A nanobody against an Aureimonas PAS fold protein

The surface this nanobody covers on its target, a PAS fold-containing protein from Aureimonas, is largely helical, with strands and loops alongside and charged side chains mixed among nonpolar ones. All structures and changes in binding described here come from computation, and none has been measured.

Target sequence: MLTGELVWEFGQNTLSLSPDFAERLGFPRASADTIGITCFRDRIVREDLDLVYERMSRSFLRAEPMVNVYGIHLADGTIRRVRSLSQWKMSDAGKPTLFTASIAEVQSRIHTAIEDEFIERVIDLRFLAERAEDDRYRQIVDRMLREIWMQRRPT

Starting nanobody: QVQLVESGGGLVQAGGSLRLSCAASGYTSSIDAYGWYRQAPGKERELVAGITVIFGNTYYADSVKGRFTISRDNAKNTVYLQMNSLKPEDTAVYYCAALLLMEVDKIYWGQGTQVTVSS

Residues are numbered sequentially along each chain, without an antibody numbering scheme. Edits are always to the nanobody, whose binding loops are CDR1, CDR2 and CDR3. Each variant is built on and compared with the baseline, the best design so far.

D32 in CDR1 only grazes target S57. What happens when D32->N removes its charge?

Result: Computed binding goes up, and this variant becomes the baseline. N32 lightly touches target Y53 and S57, which explains little. Losing a negative charge may help on a helix that carries the target's acidic D50 and E54.

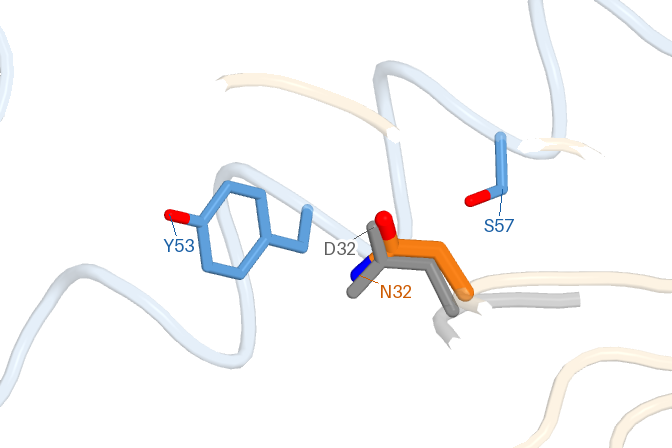
D32->N beside target Y53 and S57, with the old side chain gray, the new one orange and target residues blue. In every panel, a dashed line is a polar contact in that particular model; the text counts only contacts that most of the models share.

Also in CDR1, Y34 brushes target L61, while G35 has no consistent contact. How does Y34->N/G35->D fare?

Result: Computed binding goes down sharply, and no reliable pose emerges. Removing an aromatic ring near a leucine could be costly, as could putting a charged side chain where there was only glycine. The paired edits cannot be judged separately.

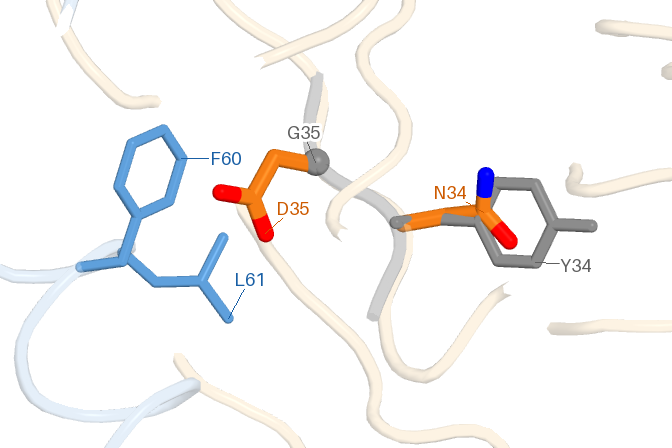
Y34->N/G35->D laid onto the baseline's pose, near target F60 and L61.

I107 in CDR3 rests against target F10 and F60. Does I107->Y, offering these aromatic residues another ring, make a difference?

Result: Computed binding stays about level, so I107 remains. Tyrosine meets the same phenylalanines, suggesting that its ring does no more here than isoleucine already does.

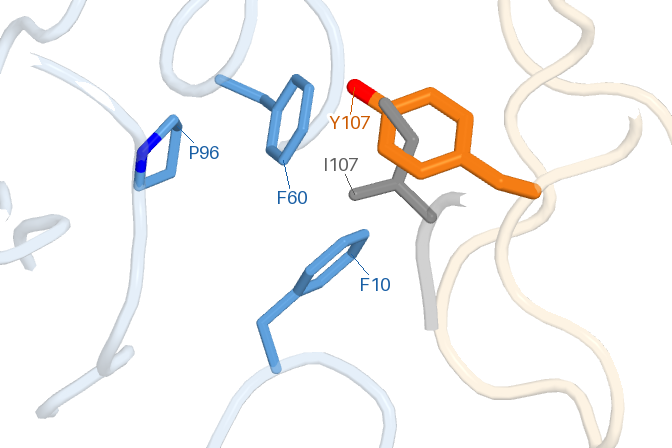
I107->Y with target F10, F60 and P96.

G50 in CDR2 makes only glancing contact with target L61. What comes of adding a nonpolar side chain with G50->V?

Result: There is a large drop in computed binding, and the complex can no longer be placed with confidence. Valine usually suits a leucine neighbour, but there may be no room for it, or the nanobody's backbone may need glycine here.

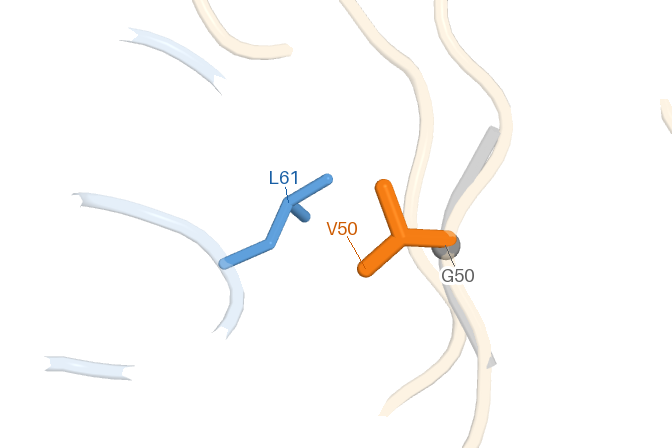
G50->V laid onto the baseline's pose, next to target L61.

L101 in CDR3 lies against target M56, S57 and W88. Does L101->I, which moves the branch closer to the backbone, matter?

Result: Computed binding hardly moves, and the edit is set aside. I101 packs against target Y53 and M56, apparently exchanging one set of largely nonpolar contacts for an equivalent one.

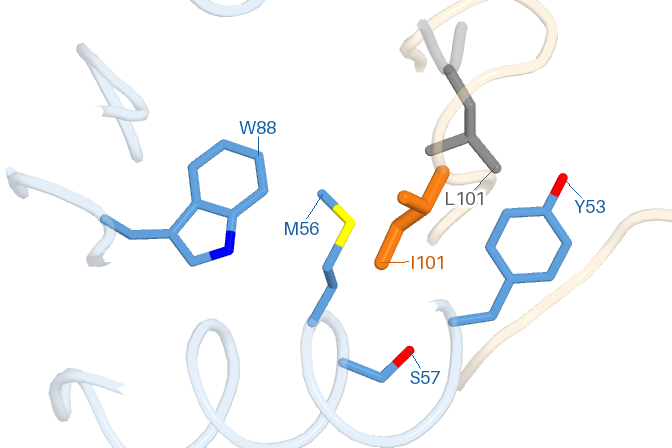
L101->I among target Y53, M56, S57 and W88.

I54 in CDR2 contacts target D50, and I107 in CDR3 contacts target F10 and F60. What does I54->L/I107->V do?

Result: The baseline stays, with computed binding essentially unchanged. L54 touches target D50 and E54 and makes a backbone hydrogen bond with the latter, while nanobody T52 and N57 reach target R58. V107 keeps target F10 but loses F60. Gains and losses may cancel, or each may matter little.

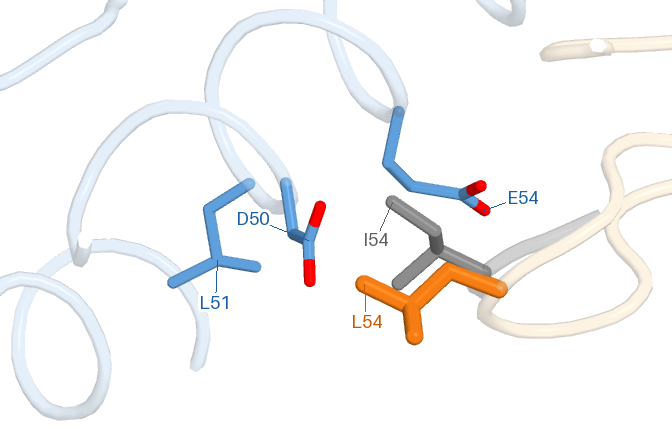
I54->L near target D50, L51 and E54, with the old nanobody laid onto the new pose.

L101 still touches target M56, S57 and W88. How does shortening it with L101->V turn out?

Result: Computed binding is much the same, and leucine stays. Like isoleucine, V101 meets target Y53 and M56. Nanobody L99 picks up target S57 and nanobody V104 reaches target N13, which may make up for the smaller side chain.

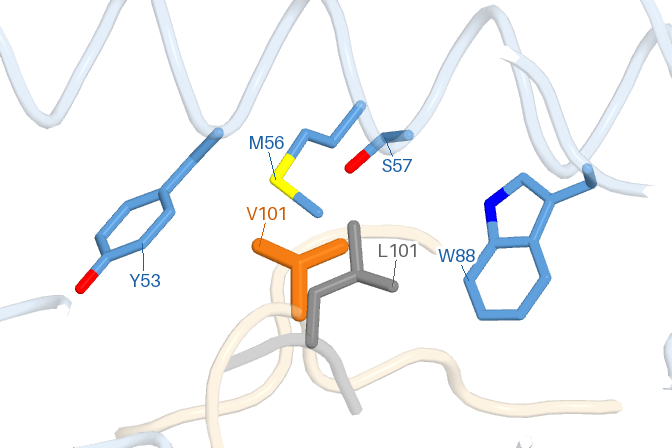
L101->V with target Y53, M56, S57 and W88.

T52 in CDR2 sits against target E54 and hydrogen-bonds to it. What follows from T52->M, a longer, nonpolar replacement?

Result: Computed binding goes down steeply, leaving no dependable pose. Methionine lacks the hydroxyl that makes threonine a good partner for a carboxylate. Either that loss or the extra bulk could be responsible.

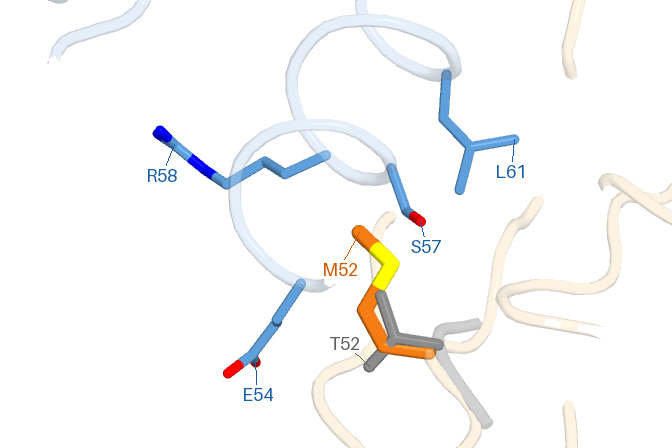
T52->M near target E54, S57, R58 and L61.

F55 in CDR2 leans on target L51 and E54. What is the effect of adding a hydroxyl with F55->Y?

Result: No real change appears in computed binding, so F55 is retained. Y55 keeps target E54 but loses L51, while nanobody L99 gains target S57. The hydroxyl seems to bring no net benefit.

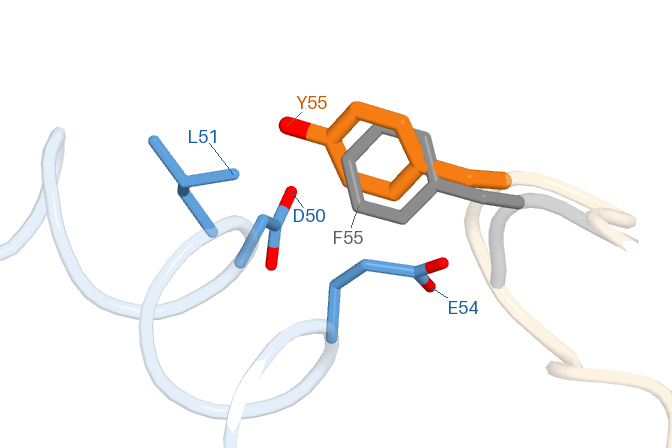
F55->Y beside target D50, L51 and E54.

How does L101->Y compare, placing an aromatic ring where leucine meets target M56, S57 and W88?

Result: Computed binding goes down. Y101 keeps target M56 and S57 but loses W88. A new backbone hydrogen bond from nanobody Y60 to target R62 and contact between nanobody L99 and target L61 do not compensate. Valine loses the tryptophan without penalty, so the ring's size or polar tip is the likelier problem.

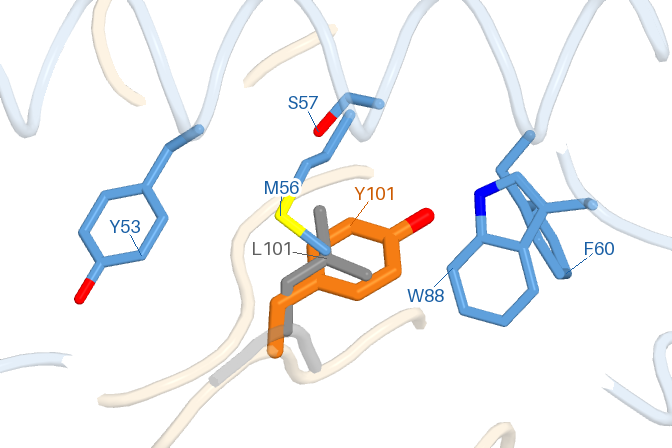
L101->Y among target Y53, M56, S57, F60 and W88.

T52->A makes the CDR2 residue that hydrogen-bonds to target E54 smaller. Where does that leave the design?

Result: Computed binding falls a long way, with no trustworthy pose. Alanine should not crowd anything, so bulk cannot explain both edits at this position. Their shared loss of the hydroxyl points to the hydrogen bond as important.

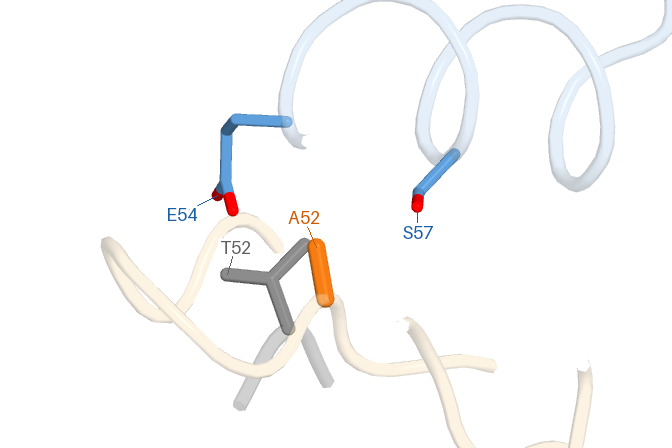
T52->A with target E54 and S57.

N57 in CDR2 also hydrogen-bonds to target E54. What happens with N57->L, similar in size but nonpolar?

Result: The variant goes far down in computed binding, and its position on the target is uncertain. Leucine cannot donate a side-chain hydrogen bond, so it probably leaves the glutamate partly covered and short of a partner.

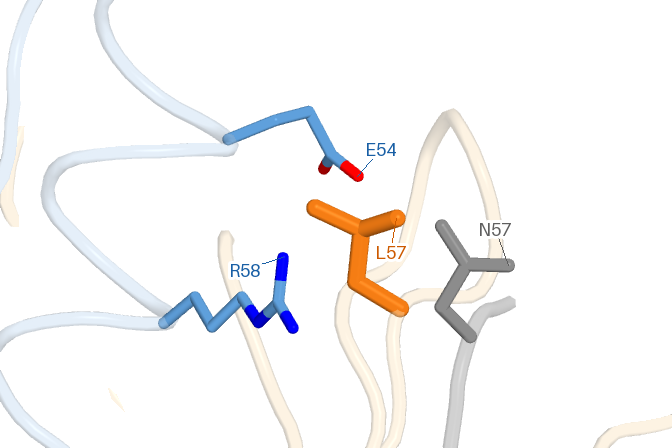
N57->L near target E54 and R58.

L99 in CDR3 packs against target F60. What does the smaller, more polar side chain of L99->T bring?

Result: A large loss in computed binding follows, and no convincing pose is found. Threonine probably lacks the reach and nonpolar surface to cover the phenylalanine, though it could also disturb the loop's shape.

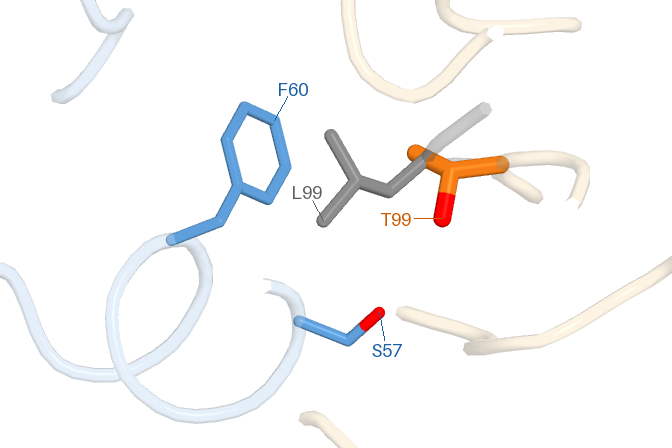
L99->T beside target S57 and F60.

Y59 in CDR2 lies along target R58 and R62, and M102 in CDR3 touches target F40, R41, Y53 and M56. How does Y59->N/M102->V, shrinking both, perform?

Result: Down goes computed binding. N59 keeps only target R62, and V102 only target Y53. Nanobody E103 loses its salt bridge to target R41, although nanobody L99 gains target S57. Reduced packing is a plausible cause, but neither edit can be singled out.

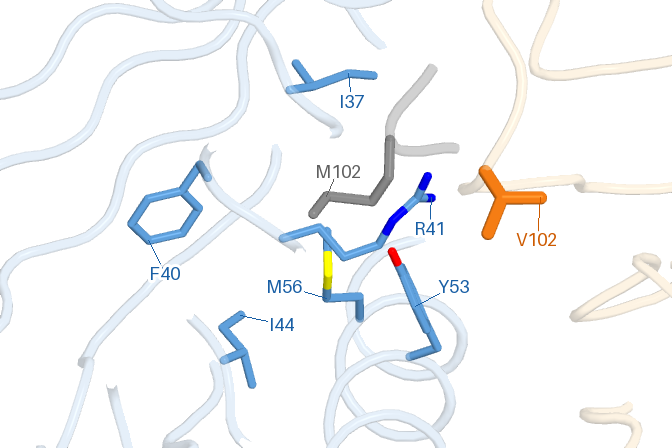
M102->V with target I37, F40, R41, I44, Y53 and M56.

In CDR2, F55 contacts target L51 and E54, and N57 hydrogen-bonds to that glutamate. What does F55->L/N57->L yield?

Result: Computed binding goes down heavily, without a reliable pose. N57->L alone has a similar effect, so the missing hydrogen bond could account for this. Little can be learned about F55->L itself.

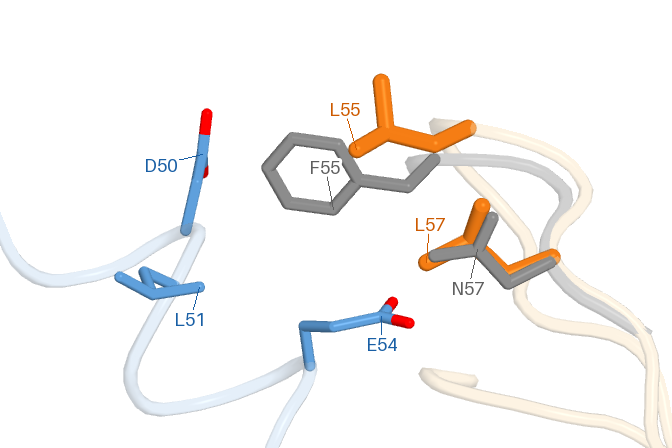
F55->L/N57->L laid onto the baseline's pose, near target D50, L51 and E54.

N57->P swaps the amide bonded to target E54 for a compact, rigid ring. How does the interface respond?

Result: Computed binding goes down, though less than with leucine. P57 only skims target E54, and the salt bridge between nanobody E103 and target R41 disappears. Both replacements remove a hydrogen-bond donor, which likely explains the direction; the contacts do not explain why proline costs less.

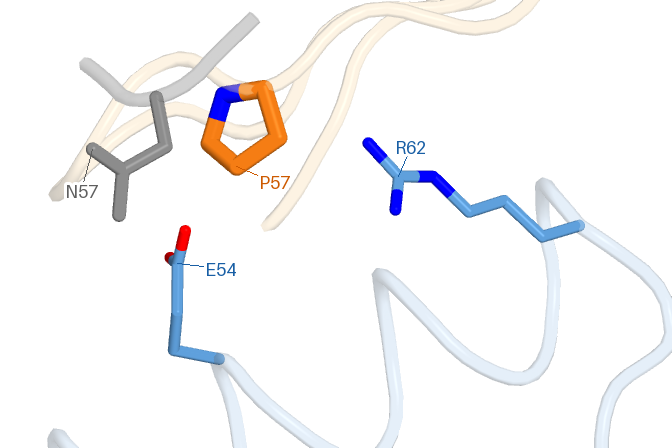
N57->P with target E54 and R62.

M102 in CDR3 reaches target F40, R41, Y53 and M56. What happens when M102->F trades its flexible chain for an aromatic ring?

Result: Computed binding goes up, making this the new baseline. F102 packs against target I37, R41, Y53 and M56. Nanobody I54, N57 and L99 gain packing on target Y53, E54 and S57, respectively. The broad ring probably fills this largely nonpolar site better, enough to outweigh losing nanobody E103's salt bridge to target R41 and nanobody D105's contact with target W8.

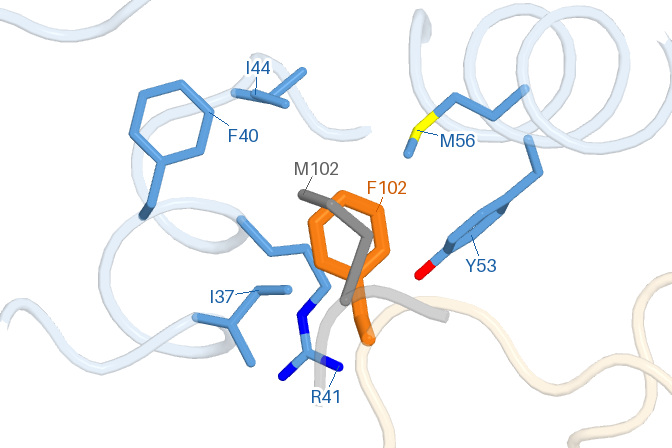
M102->F among target I37, F40, R41, I44, Y53 and M56.

In this baseline's CDR3, L101 touches target Y53, M56 and W88, while K106 lies against target W8 and F10 and hydrogen-bonds to the backbone of target Q12. What does L101->I/K106->L do?

Result: The pair is kept, because computed binding goes up. I101 has the same partners as leucine. L106 gives up the hydrogen bond but contacts target W8, F10, F60, W88 and P96. Nanobody N32 and Y59 gain packing on target Y53 and L61, respectively, while nanobody I54 and N57 lose theirs on target Y53 and E54. Leucine's fit among aromatic rings is the likelier cause, since L101->I was neutral earlier, but K106->L is never tried alone.

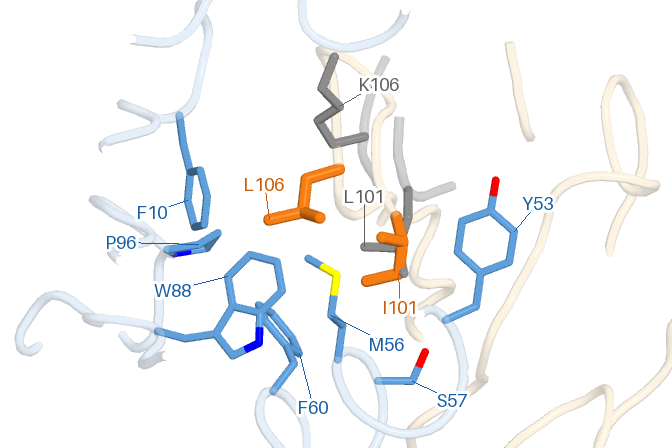
L101->I/K106->L with target F10, Y53, M56, S57, F60, W88 and P96.

The best design overall carries D32->N/L101->I/M102->F/K106->L. Its computed binding is far above that of the starting nanobody, and its interface is predicted with confidence.

Final nanobody: QVQLVESGGGLVQAGGSLRLSCAASGYTSSINAYGWYRQAPGKERELVAGITVIFGNTYYADSVKGRFTISRDNAKNTVYLQMNSLKPEDTAVYYCAALLIFEVDLIYWGQGTQVTVSS

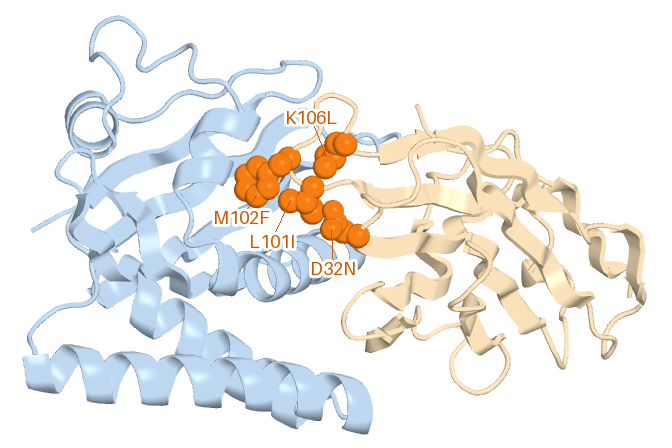
The whole final complex, with the target pale blue, the nanobody pale orange and side chains that differ from the start as orange spheres.

For this target, the predictions favor hydrogen-bond donors facing its E54, supplied by nanobody T52 and N57, together with broad nonpolar packing from CDR3. That loop does best with leucine at 99 against target F60, a branched aliphatic residue at 101 against target M56, phenylalanine at 102 beside target R41 and Y53, and probably leucine at 106 among target W8, F10, F60 and W88. Neutral asparagine is preferred to aspartate at nanobody position 32, while positions 55 and 107 tolerate the replacements tried singly.

The predictions argue against nonpolar replacements at nanobody positions 52 and 57, valine in place of G50, threonine at 99 and tyrosine at 101. They also disfavor Y34->N/G35->D and shrinking Y59 and M102 together, although the blame within each pair is unresolved.